Engineering a nanobody against a methylated-DNA--[protein]-cysteine S-methyltransferase

The target was methylated-DNA--[protein]-cysteine S-methyltransferase from Actinomycetes, possibly a single domain of it.

Target sequence: MAQAIGADAERRGEHIYVAPARILAQTERELDEYFRGRRTDFEVPLDPDGTDFQLAVWDYLKTVPYGYTVTYGEISRMVGPGAPAQAVGQAVGHNKIAIIIPCHRVLGAGGKLTGYAGGLDRKRWLLDREEPKDIRSGRLF

Starting nanobody, numbered sequentially along the chain: QVQLQESGGGLVQAGGSLRLSCAASGSISSARFVGWYRQAPGKQREFVAISSSVAAKYAGSVKGRFTISRDNAKNTVYLQMNSLEPEDTAVYYCNVRIGLNQYWGQGTQVTVSA

Modelled complex:
């Protein structure tokens, strides 16, 4: 659930000096607000480690708004050539900061519910709570 | 740190056009994604458009009517809005993503009268 500590601004010595306790507290507060239905966007600083390709995929995922989804194919097209859907899927699956980097908002072709490190039941639950009520009748899952 | 300032909003009749501009205080050539969002009174901010160097994506309600673009030499992001409808009335926000950092403008009001 709360993996944003890996995004800890402490990477830093060079760029951002933020005490680990303050980032942890912000993370806990923002996740609590999210689960209580009071937050749709996260402001806690993120610094995940990854390959340039993984970082590009995760950076795009951060642009997918609450209540929206994208497909693996859409990510492939947005992040550039040489990004087949299988490679995108691997990058999405390596996301270490679930929810805050919203890998649960990624669907297979045609809107199919596939792949999630926390299990498809958890993915469905997250998508159900994020979906505007008047749109839910159109889902394939 | 990059600061963004939107302009080009205003009052327009339905069916009309506006072009929004978003001037950045620094280079946006390294921005992987640029985008536009909007917020109508009493509603959550919603996605309008996003672009990378290779592709663009639009909300369904604006697809075919709006076009996102940018001019890196001018450090400016644009949203061309055609065939405006009263439902497009909102404050429009520019968003630029450089690395893992995200930057937002202050917003510009667009009001579309019937």

All structures and binding changes described here were computer predictions rather than laboratory measurements.

The short version for F33Y, in the nanobody's CDR1, was likely much worse binding. In the starting design, F33 lay against target residues D59, Y60 and M78. Tyrosine adds only a hydroxyl, but burying one without a hydrogen-bond partner can be costly. The variant could not be placed reliably on the target, so that explanation remained a guess.

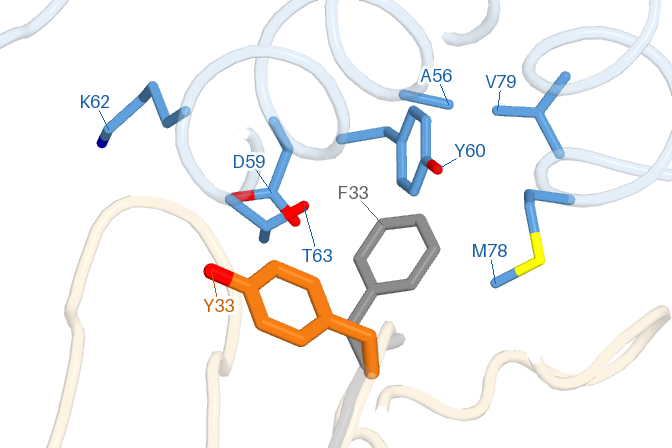
F33Y overlaid on the parent's pose near target D59, Y60 and M78, with the old side chain gray, the new one orange and target residues blue. Throughout, dashed lines are the polar contacts of just the one model drawn; the text follows the consensus of the predictions, so the two can differ.

What F33T, S52D and L100K together did to predicted binding was reduce it sharply. The changes removed the ring at 33, put an acid where CDR2's S52 had hydrogen-bonded to the target's M78 backbone, and charged a CDR3 position that had rested on target L46, P48 and D59. Any of these might have been damaging, and no dependable pose emerged to distinguish them.

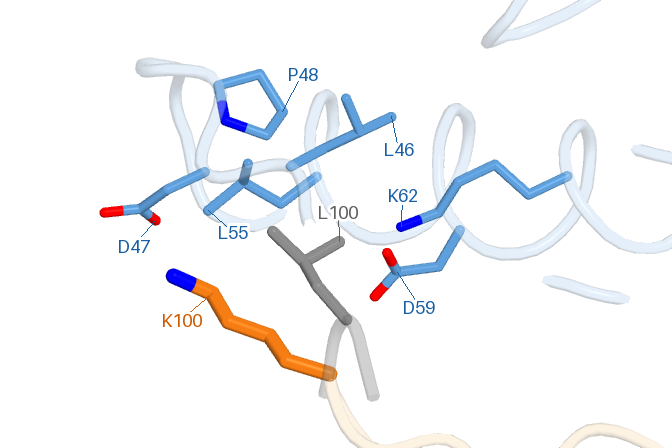
L100K beside target L46, P48 and D59.

With S51T, V54D and R97T, the modelled complex seemed more loosely bound. The nanobody's S51 and V54 had only grazed the target, whereas R97 had formed a salt bridge with target D59 and hydrogen bonds to the backbone of D59 and K62. Threonine is too short and lacks the charge to reproduce these, but the variant's placement was uncertain and the cause unresolved.

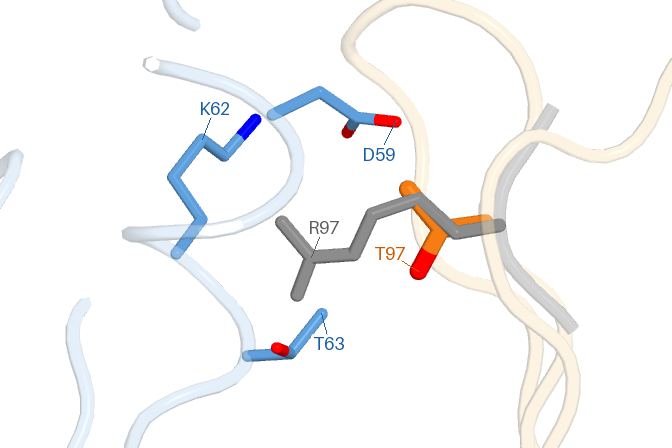
R97T overlaid on the parent's pose near target D59, K62 and T63.

For R97A with L100I, the forecast was much worse binding, again without a trustworthy pose. Alanine gave up the arginine's polar contacts, while isoleucine branches closer to the backbone than leucine and may have fitted poorly against target L46 and P48. The two effects could not be separated.

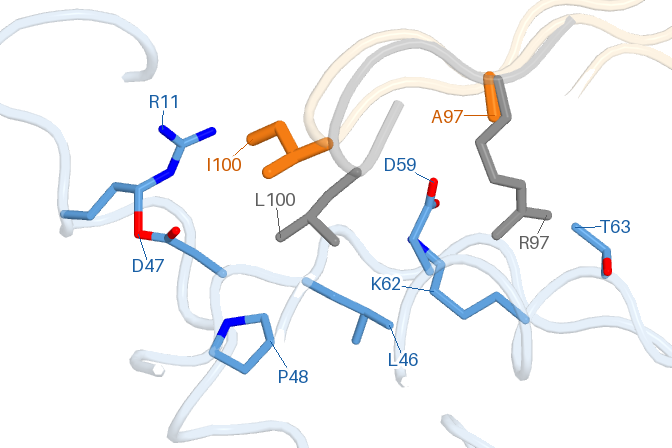
R97A and L100I overlaid on the parent's pose near target L46, P48, D59 and K62.

What V54G, A55S and R97P did to predicted binding was improve it, and this variant became the parent. In the nanobody, S55 lay against target M78 as alanine had, while G54 and P97 made no lasting contact. Its F47 and K57 gained contacts with target F141, although L100 lost target P48. The arginine was therefore dispensable in this setting. Proline may have shaped CDR3 favorably while removing a positive charge near target K62, but no change could be credited alone.

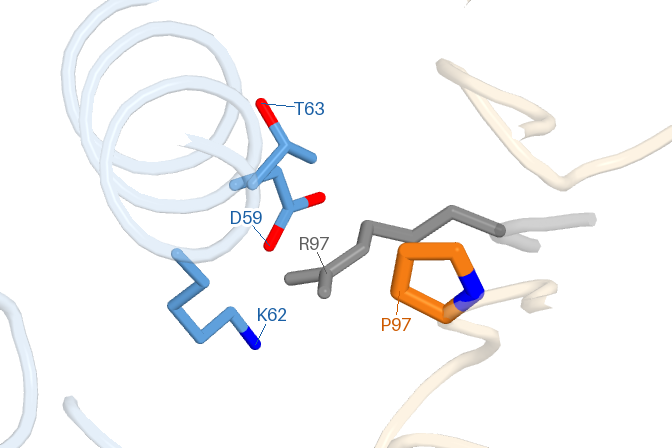
R97P beside target D59, K62 and T63.

With F33W and S52R, the complex was expected to be far more loosely bound. Both changes enlarged side chains that met target M78, one through ring packing and the other through a hydrogen bond to its backbone. Crowding was a plausible cause, though no reliable structure was available to show it.

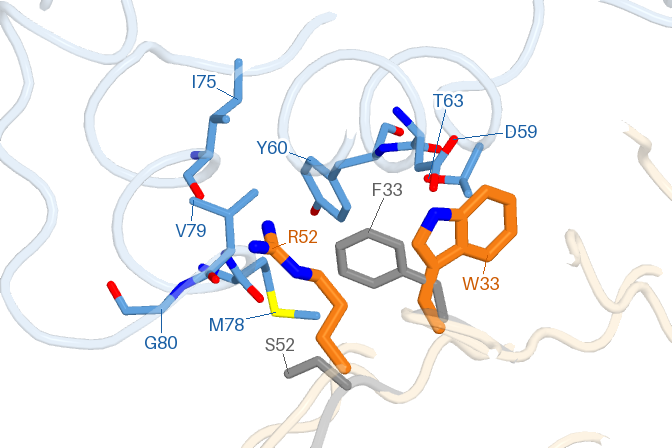
F33W and S52R overlaid on the parent's pose near target D59, Y60 and M78.

F33Y alone, made this time on the parent carrying P97, meant likely much worse binding. Phenylalanine had still been nestled against target D59, Y60 and M78, and the tyrosine variant again had no clear position. The altered CDR2 and CDR3 had apparently not made the hydroxyl acceptable.

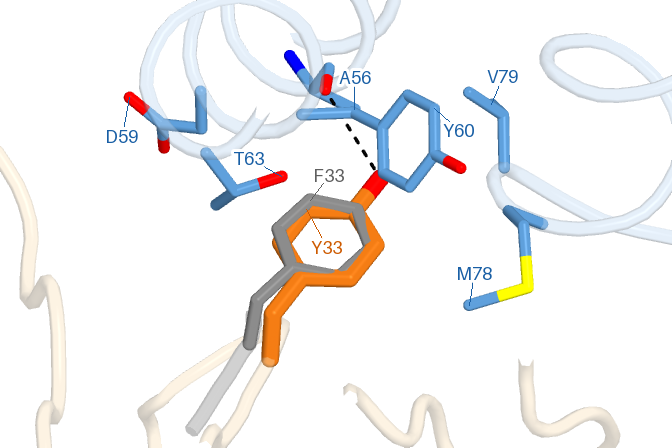
F33Y beside target A56, D59, Y60 and M78.

What G54Y did to predicted binding was improve it, and the change was carried forward. Glycine had offered the target no persistent contact, whereas tyrosine lay against target V79, G80 and P81. A flat ring suits the exposed backbone of glycine and the nonpolar face of proline. Because this was a single change, the gain could be assigned to it, probably through the added packing.

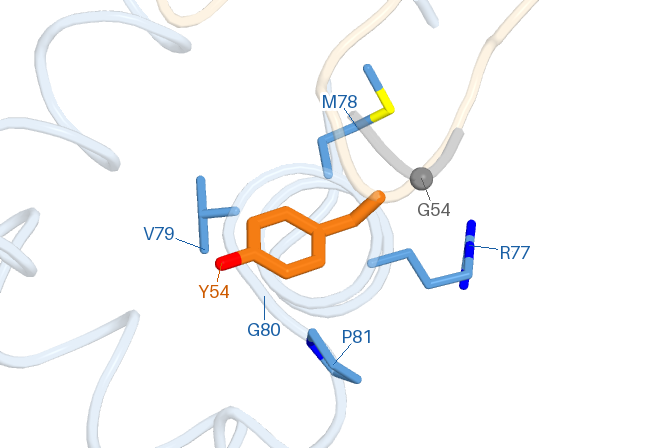
G54Y beside target V79, G80 and P81.

With F33Y and G99K, the modelled complex seemed more tightly bound, and both changes entered the parent. Y33 kept phenylalanine's contacts and added a hydrogen bond to the backbone of target A56. K99, like the glycine before it, only brushed the target. Its neighbor L100 traded target P45 and D47 for W58 and a backbone hydrogen bond to D59, and the nanobody's I50 reached target M78. Since F33Y had twice fared badly alone, its success presumably depended on K99, the recently added Y54, or both.

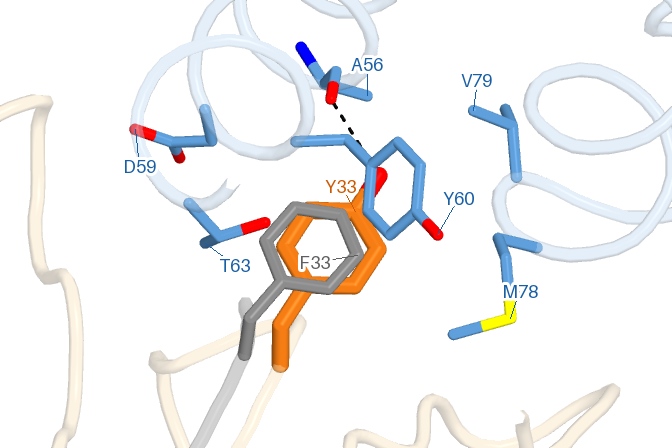
F33Y among target A56, D59, Y60 and M78.

The short version for S55W with K99V was likely much worse binding. The nanobody's small S55 had sat against target R77 and M78, where tryptophan may not have had room. K99 had hardly contacted the target, though valine could have altered the shape of CDR3. Without a credible pose, neither idea could be checked.

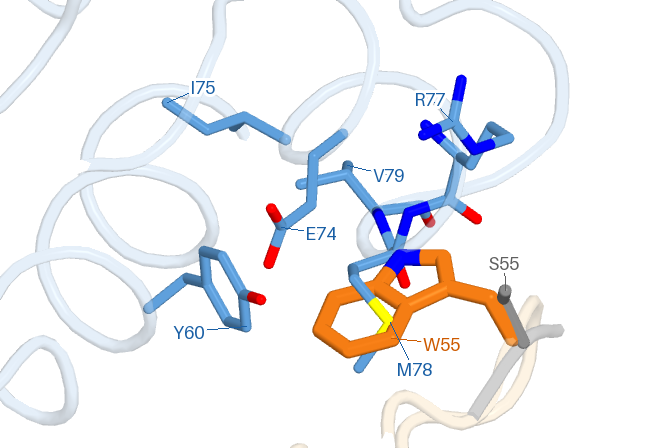
S55W overlaid on the parent's pose near target R77 and M78.

What R32F did to predicted binding was reduce it. The parent's R32 had touched target A56 and formed a salt bridge with target D59. Phenylalanine kept the A56 contact and reached target V79, but could not pair with the acid. This single change suggested that the charge pair was worth more than the extra nonpolar contact.

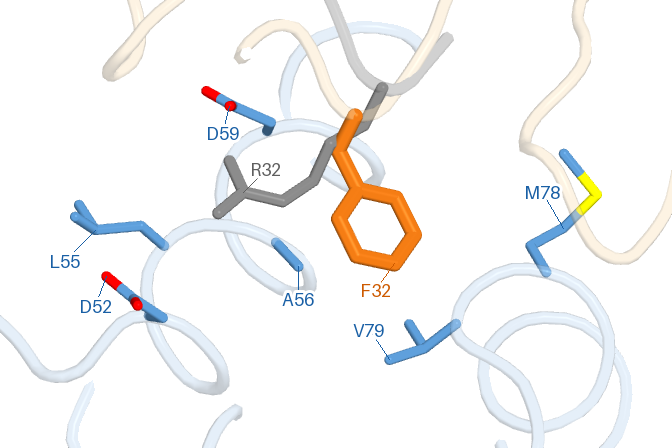
R32F beside target A56, D59 and V79.

With I50M, S52Y and K57F, the computed complex seemed far more loosely bound and had no well-defined arrangement. The nanobody's I50 had packed against target Y60, T63 and M78, S52 had bonded to the M78 backbone, and K57 had paired with target E74. The changes added bulk and ruled out that salt bridge, so several causes were possible.

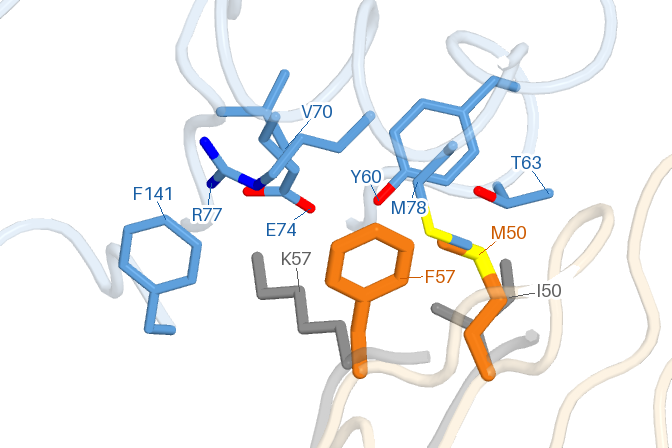
I50M and K57F overlaid on the parent's pose near target Y60, E74, M78 and F141.

For A59F with Q102R, the prediction was essentially no change, and the parent was kept. The nanobody's F59 reached target Y68, which alanine had not. R102 retained glutamine's contact with target K62, added a hydrogen bond to its backbone and formed a salt bridge with target D41. However, it also brought a like charge near K62, and the nanobody's I50 and K57 lost contact with target M78 and F141, respectively. The gains and losses may have cancelled.

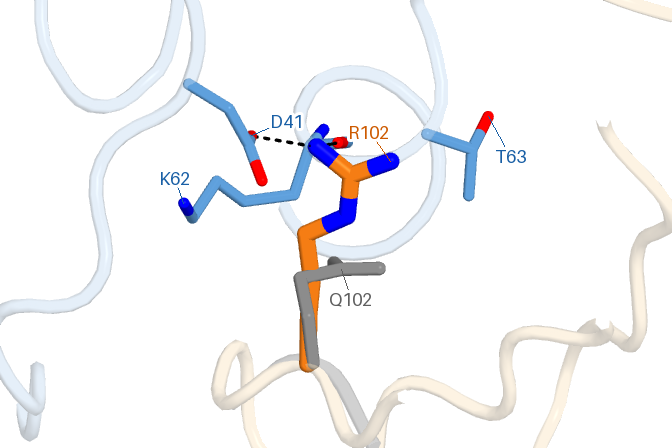
Q102R beside target D41 and K62.

What S52N and K57S did to predicted binding was reduce it. N52 preserved the hydrogen bond to the target's M78 backbone, and S57 still touched target F141, but the salt bridge to target E74 was gone. The nanobody's Y54 and S55 also lost their packing on target V79 and M78. Either the missing charge or a disturbance of CDR2 by asparagine could have been responsible.

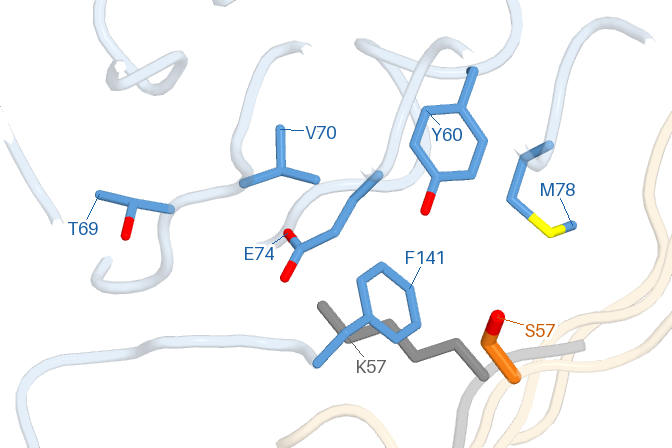
K57S beside target E74 and F141.

With R32K, Y33W and Y58L, the complex was predicted to be far more loosely bound, and its geometry was uncertain. Lysine kept the charge that had paired with target D59, and the nanobody's Y58 had made no consistent contact. Tryptophan was a natural suspect, being bulkier and lacking the hydroxyl available to bond with target A56, but it was never tested alone.

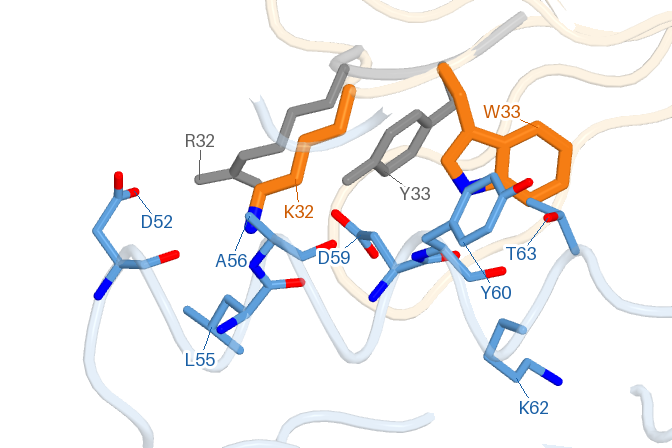
R32K and Y33W overlaid on the parent's pose near target A56, D59 and Y60.

The short version for R32N, Y54R and L100W was likely much worse binding. The changes removed the charge facing target D59, replaced the ring lying on target V79, G80 and P81, and enlarged a leucine fitted among target L46, P48, W58, D59 and I101. No convincing pose remained to show which mattered most.

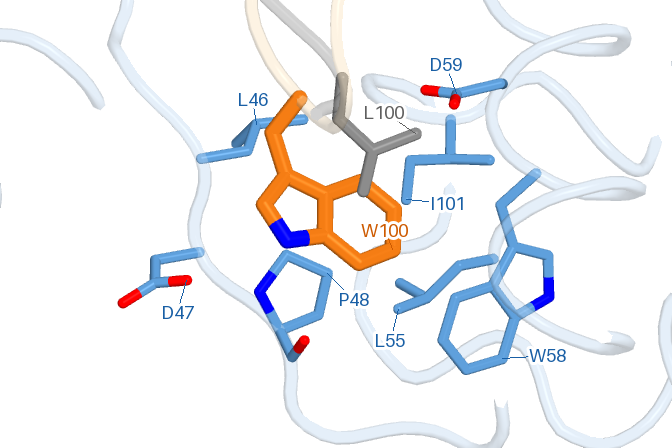
L100W overlaid on the parent's pose near target L46, P48, W58 and I101.

The best design overall carried F33Y, V54Y (by way of glycine), A55S, R97P and G99K. It was predicted to bind far better than the starting nanobody, with moderate confidence in the modelled interface.

Final sequence: QVQLQESGGGLVQAGGSLRLSCAASGSISSARYVGWYRQAPGKQREFVAISSSYSAKYAGSVKGRFTISRDNAKNTVYLQMNSLEPEDTAVYYCNVPIKLNQYWGQGTQVTVSA

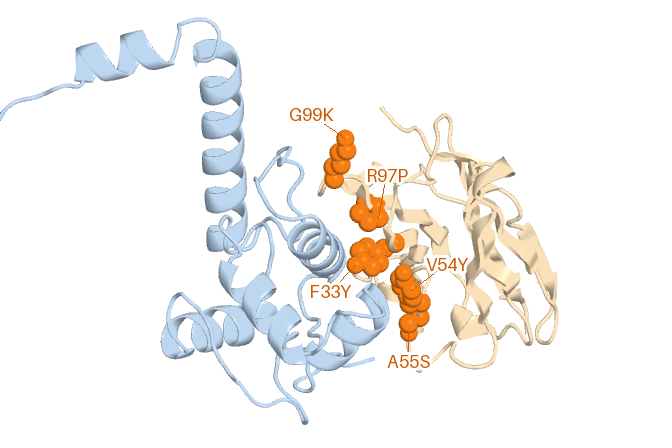
The whole final complex, with the target pale blue, the nanobody pale orange and side chains that differ from the start as orange spheres.

The predictions favored a nanobody that covered the target's helical surface around D59, Y60, T63 and M78 with an aromatic ring at position 33 and isoleucine at 50, while leucine at 100 filled the nonpolar patch by target L46, P48 and W58. Tyrosine at 33 was favored only alongside the nanobody's Y54 and K99. The clearest individual evidence supported tyrosine at 54, against target V79 to P81, and arginine at 32, opposite target D59. Lysine at 57, facing target E74, small serines at 52 and 55, beside target M78, and proline at 97 also belonged to the preferred design, though none was tested in isolation.

The predictions argued against giving up the salt bridges from nanobody positions 32 and 57, enlarging 52 or 55, placing tryptophan at 33, or replacing L100. Apart from R32F, these warnings came from combined changes, so they applied less certainly to any one residue.